Side-chain swaps in an antibody Fv against a mannose PTS protein

The target is the PTS system mannose-specific EIIAB component from Clostridium.

Target sequence: MVGIIAISHGSYAKALINSVEMIHGKQKKIRTICLEGNNSIESLKEKIDRTIEELNVEEILILVDILGGTPYNAACLFMDRKNINVITGMNMPMIVEIIPYMVQDLDKISSLAEHFGQSGVVNIRERYNKAHENK

Starting Fv, with its heavy chain (HC) and light chain (LC) each numbered sequentially: VH: QVQLVQSGAEVKKPGASVKVSCKASGYLSNDDTINWMRQAPGQGLEWMGWILVHKLVATYADKFQGRVTFTLDTSISTAYMELSRLRSDDTAVYYCARAINDPETSRQLDIWGQGTLVTVSS VL: DVVMTQSPLSLPVTLGQPASISCRSSQSLVNPYGINALHWYLQKPGQSPQLLIYEASIRASGVPDRFSGSGSGTDFTLKISRVEAEDVGVYYCMQTVQPPYTFGQGTKLEIK

This is the structural model for those sequences.
């Protein structure tokens, strides 16, 4: 079982998980941490530690909003633990797609998160133009 | 016009391993998966799992977890399925099939290999 | 696991007559994108399966228009308006809404 901790600047993580739960229903093994004001990396690390204990799972995937910044830097303090990984650039297609795989191992769900987060972003103008090449 | 061509039939003894190949005649994109199914004689189809070209991520049905390994050599567009510790009830035709694992696709298996008979007997 | 149940399992049909196959799932097959992730395959004698219908109702390329699919959610139907000799084989429904992907038991269509 892989638990998920979504961490963002501001309320993005909470809003994102709320939207995901409209599709998948309530997720008992997903937690959010929303960074407000002048939170330090150290205080965020303490919140992450507490959240890991509360989840009580074998492996943890930490999702952060962007590469770099305080959520990213705090999450990376956990990379010396082999049962924890970090994926950046979290979005709705990433999370919607990986939920059924939370029963898989951390390496597999991490690779799927990386894939779905990218493949879920599409330039619709290009797709439309190709579909109408018979005009 | 992608085609999937599988390796030939195999006869194995119980306890051995078998490795079946599945060569794509066209380009496999990062969004593609190669799925593996099997069909015991006179039986229905059973999904074994898939391998995603991107990052070479394999997912297995629980029944096969620990006995099956999927790999993909992207330089020759060839997927492999290796099943270990063979038993007589592993006797089946093994199929590979392609799906596009794009969020907007339904992951239907649009192209199938011809099948590979694996017989496990003493 | 999503359980797929086909009915009937054996379907003898007179040439030129209609045929209908039911597929029922233990849970909704509507995926996160609002699409019914239910597909139909035909395995002709001695051949590998081939895609007939995907997303419940869309015919695959080259499939005759006498084949049609319908249904949504948990209840799906494949219809053949006029059975021809080449339609003999085993029909499978398959769900791809979540792993493990699962097939129905198969429906063997035979000519009387």
């Amino acid at each position: 079982m892989v638990g998920i901790i979504a961490i963002s600047h501001g309320s993005y993580a909470k809003a994102l998980i709320n939207s995901v739960e409209m599709i998948h229903g309530k997720q008992k093994k997903i937690r959010t941490i929303c960074l407000e004001g002048n939170n330090s990396i150290e205080s965020l690390k303490e919140k992450i530690d507490r959240t890991i204990e509360e989840l009580n799972v074998e492996e943890i995937l930490i999702l952060v909003d962007i590469l770099g910044g305080t959520p990213y830097n705090a999450a990376c303090l956990f990379m010396d633990r082999k049962n924890i990984n970090v994926i950046t650039g979290m979005n709705m297609p990433m999370i919607v797609e990986i939920i059924p795989y939370m029963v898989q191992d951390l390496d597999k769900i991490s690779s799927l998160a990386e894939h779905f987060g990218q493949s879920g972003v599409v330039n619709i103008r290009e797709r439309y133009n190709k579909a109408h090449e018979n005009k | 016009q992608v085609q999937l061509v599988q390796s030939g039939a195999e006869v194995k003894k119980p306890g051995a391993s078998v490795k079946v190949s599945c060569k794509a005649s066209g380009y496999l994109s990062n969004d593609d998966t190669i799925n593996w199914m099997r069909q015991a004689p006179g039986q229905g189809l059973e999904w074994m799992g898939w391998i995603l070209v991107h990052k070479l991520v394999a997912t297995y049905a629980d029944k096969f977890q620990g006995r099956v390994t999927f790999t993909l050599d992207t330089s020759i567009s060839t997927a492999y399925m290796e099943l270990s510790r063979l038993r007589s009830d592993d006797t089946a035709v093994y199929y590979c099939a392609r799906a596009i694992n794009d969020p907007e696709t339904s992951r239907q298996l649009d192209i199938w290999g011809q099948g590979t008979l694996v017989t496990v007997s003493s | 696991d999503v359980v797929m149940t086909q009915s009937p399992l054996s379907l003898p049909v007179t040439l030129g007559q209609p045929a209908s196959i039911s597929c029922r799932s233990s849970q909704s097959l509507v995926n996160p994108y609002g699409i019914n992730a239910l597909h139909w395959y035909l395995q002709k004698p001695g051949q590998s399966p081939q895609l007939l219908i995907y997303e419940a109702s869309i015919r695959a390329s080259g499939v005759p228009d006498r084949f049609s699919g319908s249904g949504s959610g948990t209840d799906f139907t494949l219809k053949i308006s006029r059975v021809e000799a080449e339609d003999v084989g085993v029909y499978y429904c398959m769900q791809t809404v979540q792993p493990p992907y699962t097939f129905g038991q198969g429906t063997k269509l035979e000519i009387k």

All structures and outcomes here come from computation, and none has been measured in an experiment.

Step 1. Is HC p.Asp102Ala, in CDR-H3, deleterious to predicted binding of the target?

Result: No, it is predicted to be advantageous, and this variant becomes the current lead. The starting Fv cannot be placed reliably on the target, whereas this one can, with HC Ala102 just grazing target Ser119. So light a contact suggests that the benefit lies in removing an awkward carboxylate.

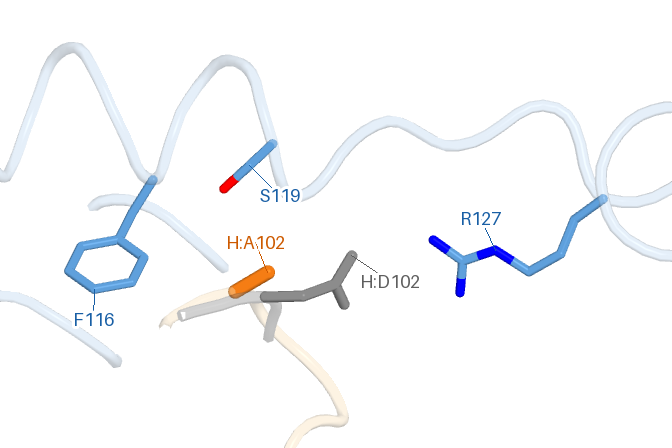
HC p.Asp102Ala, with the old side chain in gray, the new one in orange, and target Phe116, Ser119 and Arg127 in blue. Dashes in these pictures mark polar contacts in a single prediction; the text follows the consensus of the predictions, so the two can differ.

Step 2. Does HC p.Lys55His, in CDR-H2, make the binder stick better in the model?

Result: No, it makes predicted binding worse. HC Lys55 lies against target Ser111 and Glu114 and forms a salt bridge with the glutamate. With histidine, the binder's placement becomes uncertain. Shorter and mostly uncharged, histidine probably cannot sustain that pairing, and lysine stays.

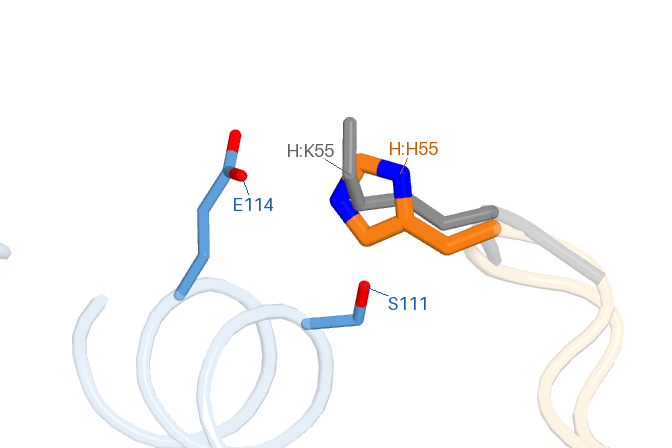
HC p.Lys55His beside target Ser111 and Glu114.

Step 3. What is the expected binding outcome of LC p.Pro32Leu, in CDR-L1?

Result: A predicted reduction, so proline is kept. LC Pro32 rests on a hydrophobic patch formed by target Ile23 and Val96, while the leucine variant yields no dependable complex. Leucine is hydrophobic too, so the difficulty may be its greater bulk.

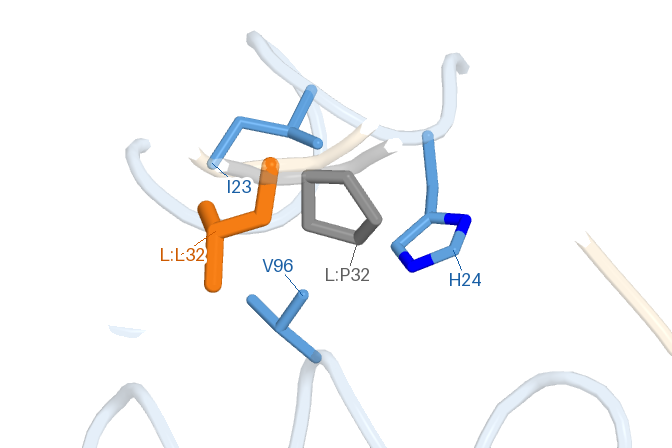
LC p.Pro32Leu near target Ile23, His24 and Val96.

Step 4. Is HC p.His54Ser, in CDR-H2, harmful to modelled binding?

Result: No, it is computed to be neutral, and the current lead stands. HC His54 both packs against target His115 and hydrogen-bonds to it. Serine keeps only the hydrogen bond, and the backbone of HC Asn101 loses its own bond to the same target residue. A ring at position 54 appears dispensable in this setting.

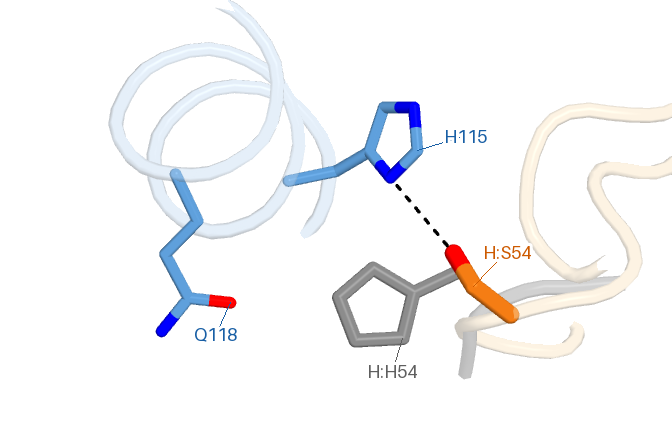
HC p.His54Ser with target His115 and Gln118.

Step 5. Is LC p.Pro99Glu, in CDR-L3, expected to tighten the binder's hold?

Result: Yes, predicted binding improves greatly, and the swap joins the current lead. LC Pro99 packs against Tyr101 in a target loop; glutamate preserves that packing and adds a hydrogen bond, which a proline side chain cannot make. Elsewhere, HC Pro103 gains contact with target Pro93, while HC Trp50 loses its packing with target Tyr101 and Leu112. Giving the tyrosine a polar partner plausibly helps, though the wider adjustment may contribute.

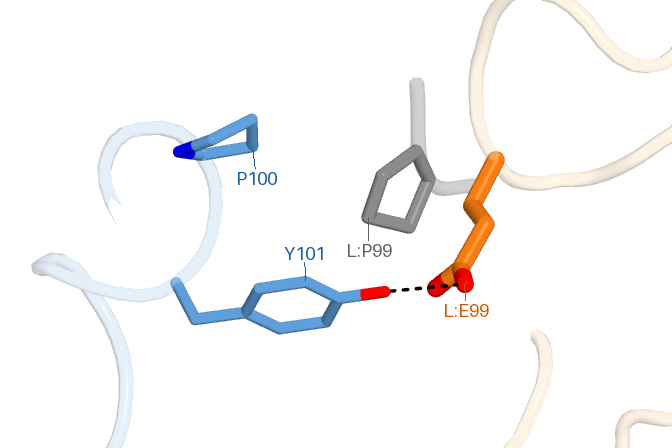
LC p.Pro99Glu beside target Pro100 and Tyr101.

Step 6. What does HC p.Thr59Trp, in CDR-H2, do to computed binding?

Result: No meaningful shift is predicted, and threonine remains. HC Thr59 only brushes target Gln104 and Lys108. Tryptophan also reaches target Tyr101, but all its contacts are glancing, so the large ring seems to find no snug fit. The salt bridge from HC Glu104 to target Arg127 disappears at no evident net cost.

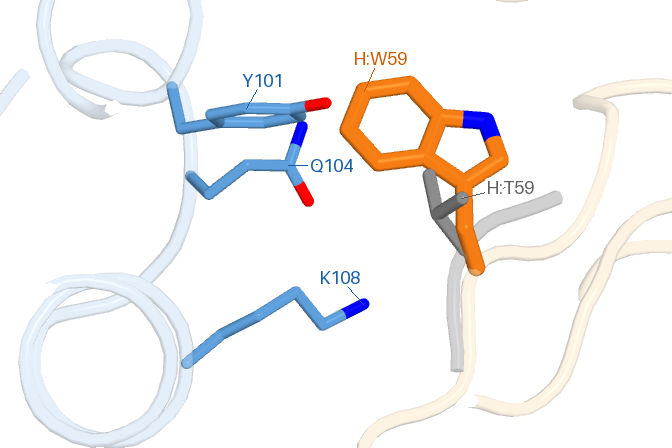
HC p.Thr59Trp near target Tyr101, Gln104 and Lys108.

Step 7. Is HC p.Glu104Gly, in CDR-H3, deleterious to predicted binding?

Result: No, the model finds it advantageous, and glycine is carried forward. HC Glu104 forms a salt bridge with target Arg127, whereas glycine merely skims target Glu97. These contacts alone do not explain the gain. Glycine may let the loop relax, or it may help to remove a negative charge near the acidic Glu97.

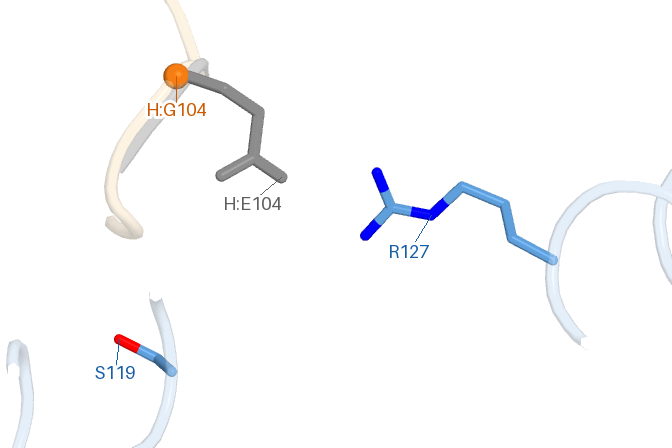
HC p.Glu104Gly with target Ser119 and Arg127.

Step 8. Does HC p.Asn30Thr in CDR-H1, combined with HC p.Ala102Asn and HC p.Pro103Phe in CDR-H3, make the modelled binder stick better?

Result: No, predicted binding is far worse, and none is kept. HC position 30 grazes target His115 either way. In the current lead, HC Ala102 lightly touches target Glu97, Phe116 and Ser119, and HC Pro103 nestles against those residues plus Pro93 and Gly120. Their replacements manage only faint contact with target Arg127. The larger side chains probably dislodge the loop, although no single swap can be blamed.

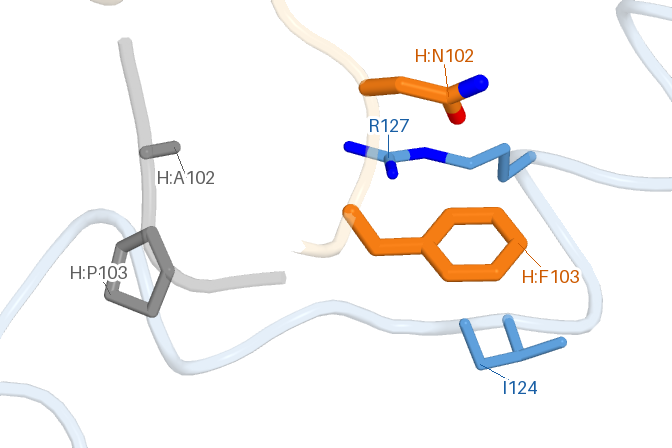
HC p.Pro103Phe and HC p.Ala102Asn near target Ile124 and Arg127, with the old binder laid onto the new pose.

Step 9. What is the computed binding outcome of HC p.Val57Trp, in CDR-H2?

Result: A large predicted reduction, so valine stays. HC Val57 sits against Leu112 on a target helix, while tryptophan lies on target Lys108 and Ser111 instead. That lysine loses its hydrogen bond to the HC Ala58 backbone, but gains one to HC Thr59 and a salt bridge to LC Glu99. LC Pro32 also picks up target His24. The new contacts apparently cannot replace a compact hydrophobic fit and a backbone bond.

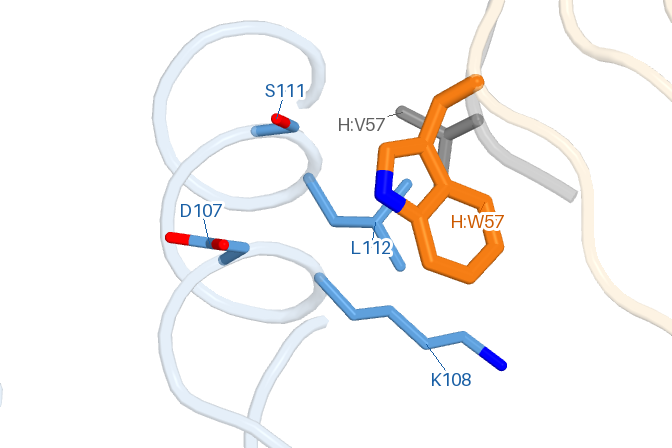
HC p.Val57Trp among target Asp107, Lys108, Ser111 and Leu112.

Step 10. Are HC p.Asn101Phe and HC p.Arg107Gly in CDR-H3, together with LC p.Pro32Ala, deleterious in the model?

Result: Yes, they are predicted to be strongly deleterious, and the current lead is unchanged. HC Phe101 retains asparagine's backbone hydrogen bond to target His115 and its packing against Phe116. HC Gly107 gives up arginine's salt bridge to target Glu97, and LC Ala32 trades packing on target Val96 for slight contact with Ile23 and His24. Target Lys108 again switches its hydrogen bond from HC Ala58 to HC Thr59, and LC Glu99 stops packing against target Tyr101. The missing salt bridge is a reasonable suspect, but the three effects are mixed here.

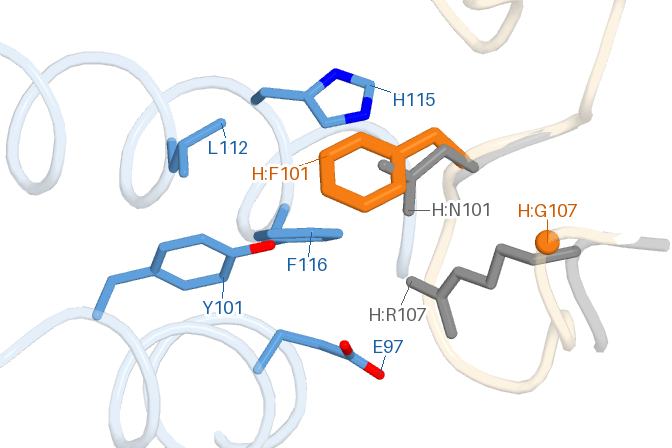
HC p.Asn101Phe and HC p.Arg107Gly with target Glu97, Tyr101, Leu112, His115 and Phe116.

Step 11. Does HC p.Arg107Asn alone strengthen predicted binding?

Result: No, it weakens predicted binding, and arginine is retained. The salt bridge to target Glu97 is lost, and asparagine makes no lasting contact with the target. This single swap supports the inference that the position needs a long, positively charged side chain.

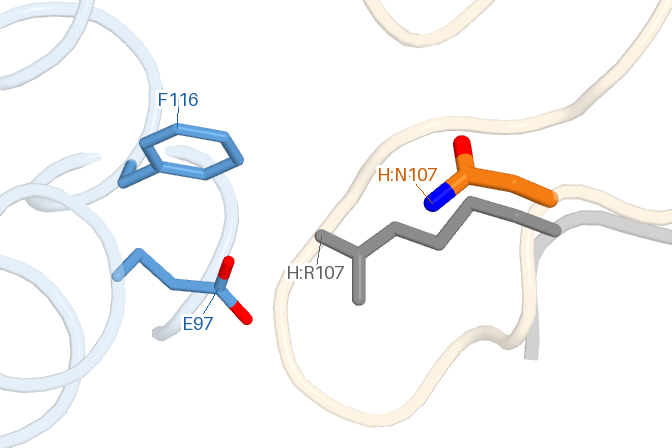
HC p.Arg107Asn near target Glu97 and Phe116.

Step 12. What binding outcome is expected from HC p.Asp31Thr, in CDR-H1?

Result: No meaningful shift in the prediction, so aspartate stays. HC Asp31 brushes target His115 and Ser119, and threonine packs more fully against His115. The closer contact brings no clear benefit, which suggests a tolerant position at the rim of the interface.

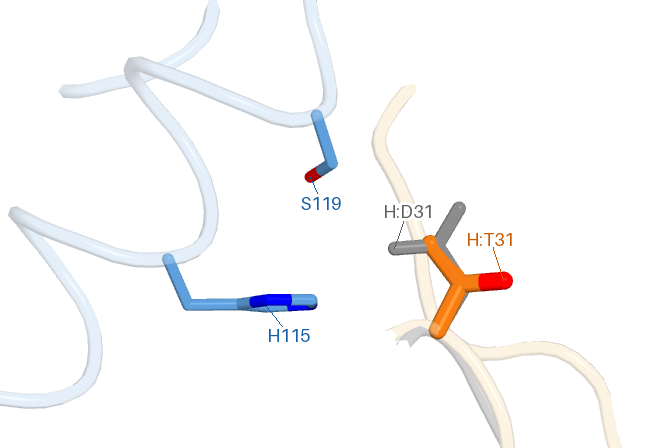
HC p.Asp31Thr beside target His115 and Ser119.

Step 13. Is the combination of HC p.His54Phe, HC p.Thr59Ile and HC p.Pro103Ala harmful to computed binding?

Result: No, it is predicted to be advantageous, and all three enter the current lead. HC Phe54 loses histidine's hydrogen bond but packs against target Glu114 as well as His115. HC Ile59 settles against target Tyr101 and Gln104, where threonine's contacts are marginal. HC Ala103 keeps only target Glu97 from proline's broad footprint, but its backbone hydrogen-bonds to target Ser119.

Nearby, the HC Gly104 backbone bonds to target Glu97 and HC Trp50 regains target Tyr101, while HC Lys55 and HC Asn101 lose packing with target Glu114 and Phe116, respectively. Both hydrophobic fit and backbone bonding may contribute, and the credit cannot be assigned to one swap.

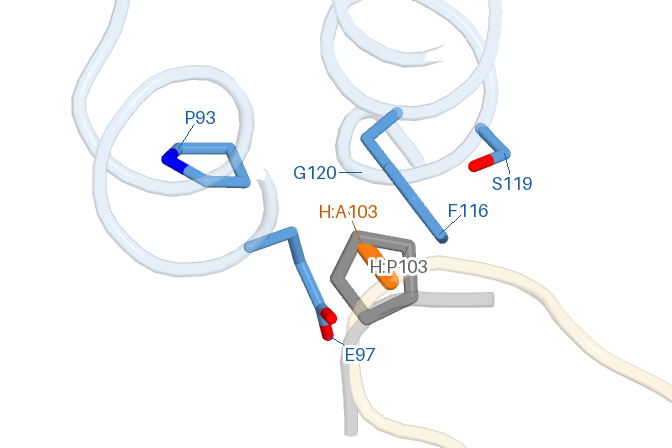
HC p.Pro103Ala among target Pro93, Glu97, Phe116, Ser119 and Gly120.

Step 14. Does LC p.Pro32Ala by itself make the binder stick better in the model?

Result: No, predicted binding stays roughly where it is, and proline remains. Its packing against target Ile23 and Val96 fades to a light touch with alanine. Taken with step 3, this suggests that the site accepts a smaller residue more readily than a larger one.

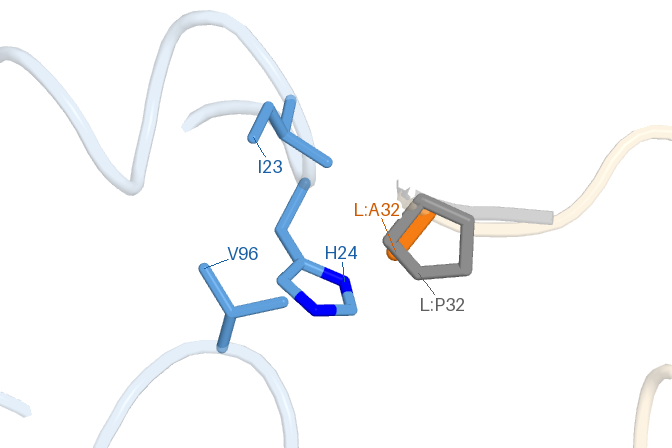
LC p.Pro32Ala near target Ile23, His24 and Val96.

Step 15. What is the modelled binding outcome of HC p.Ala103Ile?

Result: A predicted reduction, so alanine is kept. Isoleucine extends the packing from target Glu97 to Pro93, Phe116 and Gly120. However, the backbone hydrogen bonds from HC position 103 to target Ser119 and from HC Gly104 to target Glu97 vanish. The branched side chain may hold the loop backbone away from partners that matter more than the added packing.

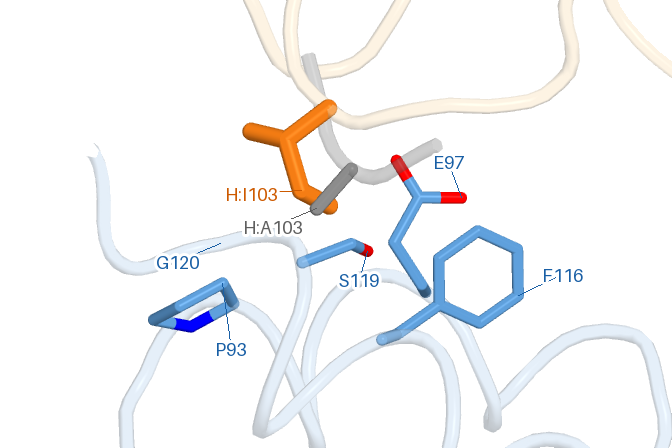
HC p.Ala103Ile among target Pro93, Glu97, Phe116, Ser119 and Gly120.

Step 16. Are HC p.Asp31Tyr, HC p.Phe54Ile and HC p.Arg107Lys jointly deleterious to predicted binding?

Result: Yes, the predicted loss is large, and none is adopted. HC Tyr31 packs against target His115 and Ser119, which aspartate only grazes. HC Ile54 keeps just a faint touch on target His115 in place of phenylalanine's packing there and on Glu114. HC Lys107 preserves the salt bridge to target Glu97, while HC Trp50 loses its packing with target Tyr101. Poorer CDR-H2 packing may matter, but serine is tolerated at position 54 in step 4, so the cause remains unresolved.

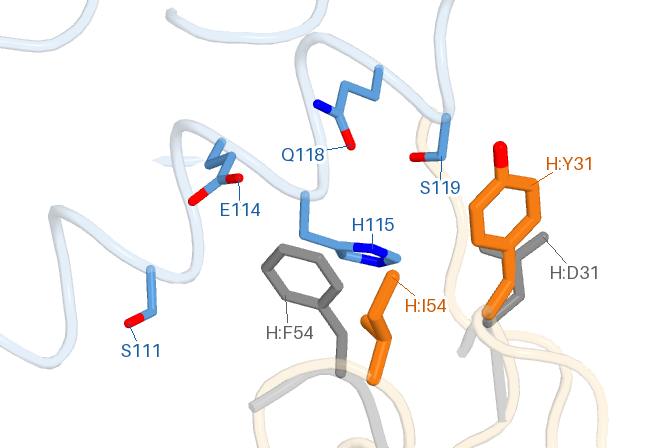
HC p.Asp31Tyr and HC p.Phe54Ile with target Ser111, Glu114, His115, Gln118 and Ser119.

The best design overall is that of step 13, which has a confidently modelled interface and is predicted to bind far better than the start. It carries LC p.Pro99Glu and the HC swaps p.His54Phe, p.Thr59Ile, p.Asp102Ala, p.Pro103Ala and p.Glu104Gly.

Its sequence: VH: QVQLVQSGAEVKKPGASVKVSCKASGYLSNDDTINWMRQAPGQGLEWMGWILVFKLVAIYADKFQGRVTFTLDTSISTAYMELSRLRSDDTAVYYCARAINAAGTSRQLDIWGQGTLVTVSS VL: DVVMTQSPLSLPVTLGQPASISCRSSQSLVNPYGINALHWYLQKPGQSPQLLIYEASIRASGVPDRFSGSGSGTDFTLKISRVEAEDVGVYYCMQTVQEPYTFGQGTKLEIK

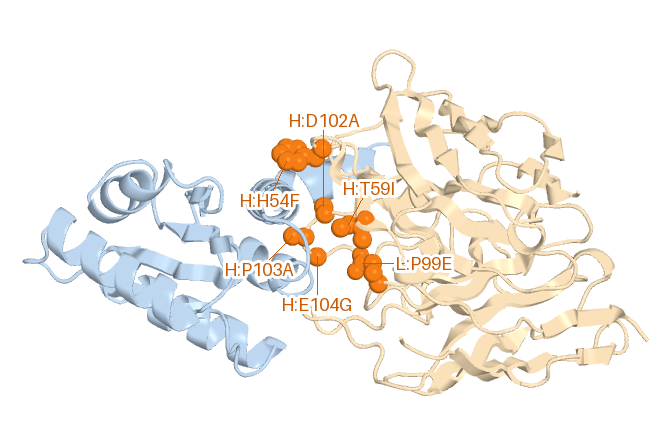
The whole final complex, with the target in pale blue, the binder in pale orange and the side chains that differ from the start as orange spheres.

Against this target, the predictions favor small, uncharged residues at HC 102 to 104, where Ala-Ala-Gly lets the CDR-H3 backbone bond to target Glu97 and Ser119. They also favor further partners for that glutamate: HC Arg107 supplies a salt bridge, and LC Tyr33, untested here, adds packing and a hydrogen bond.

Along the helical surface from target Lys108 to His115, they favor a positive HC Lys55 opposite Glu114 and a compact, hydrophobic HC Val57 on Leu112. Packing from HC Leu52 and Phe54 and backbone bonds from HC Ala58 and Asn101 complete that surface. Target Tyr101 is well served by a hydrogen-bonding glutamate at LC 99, with HC Trp50 and Ile59 alongside, and target Ile23 and Val96 by a small nonpolar residue at LC 32.

The predictions argue against acidic side chains at HC 102 and 104, loss of positive charge at HC 55 or 107, and extra bulk at HC 57, HC 103 or LC 32, even where a larger residue adds contacts.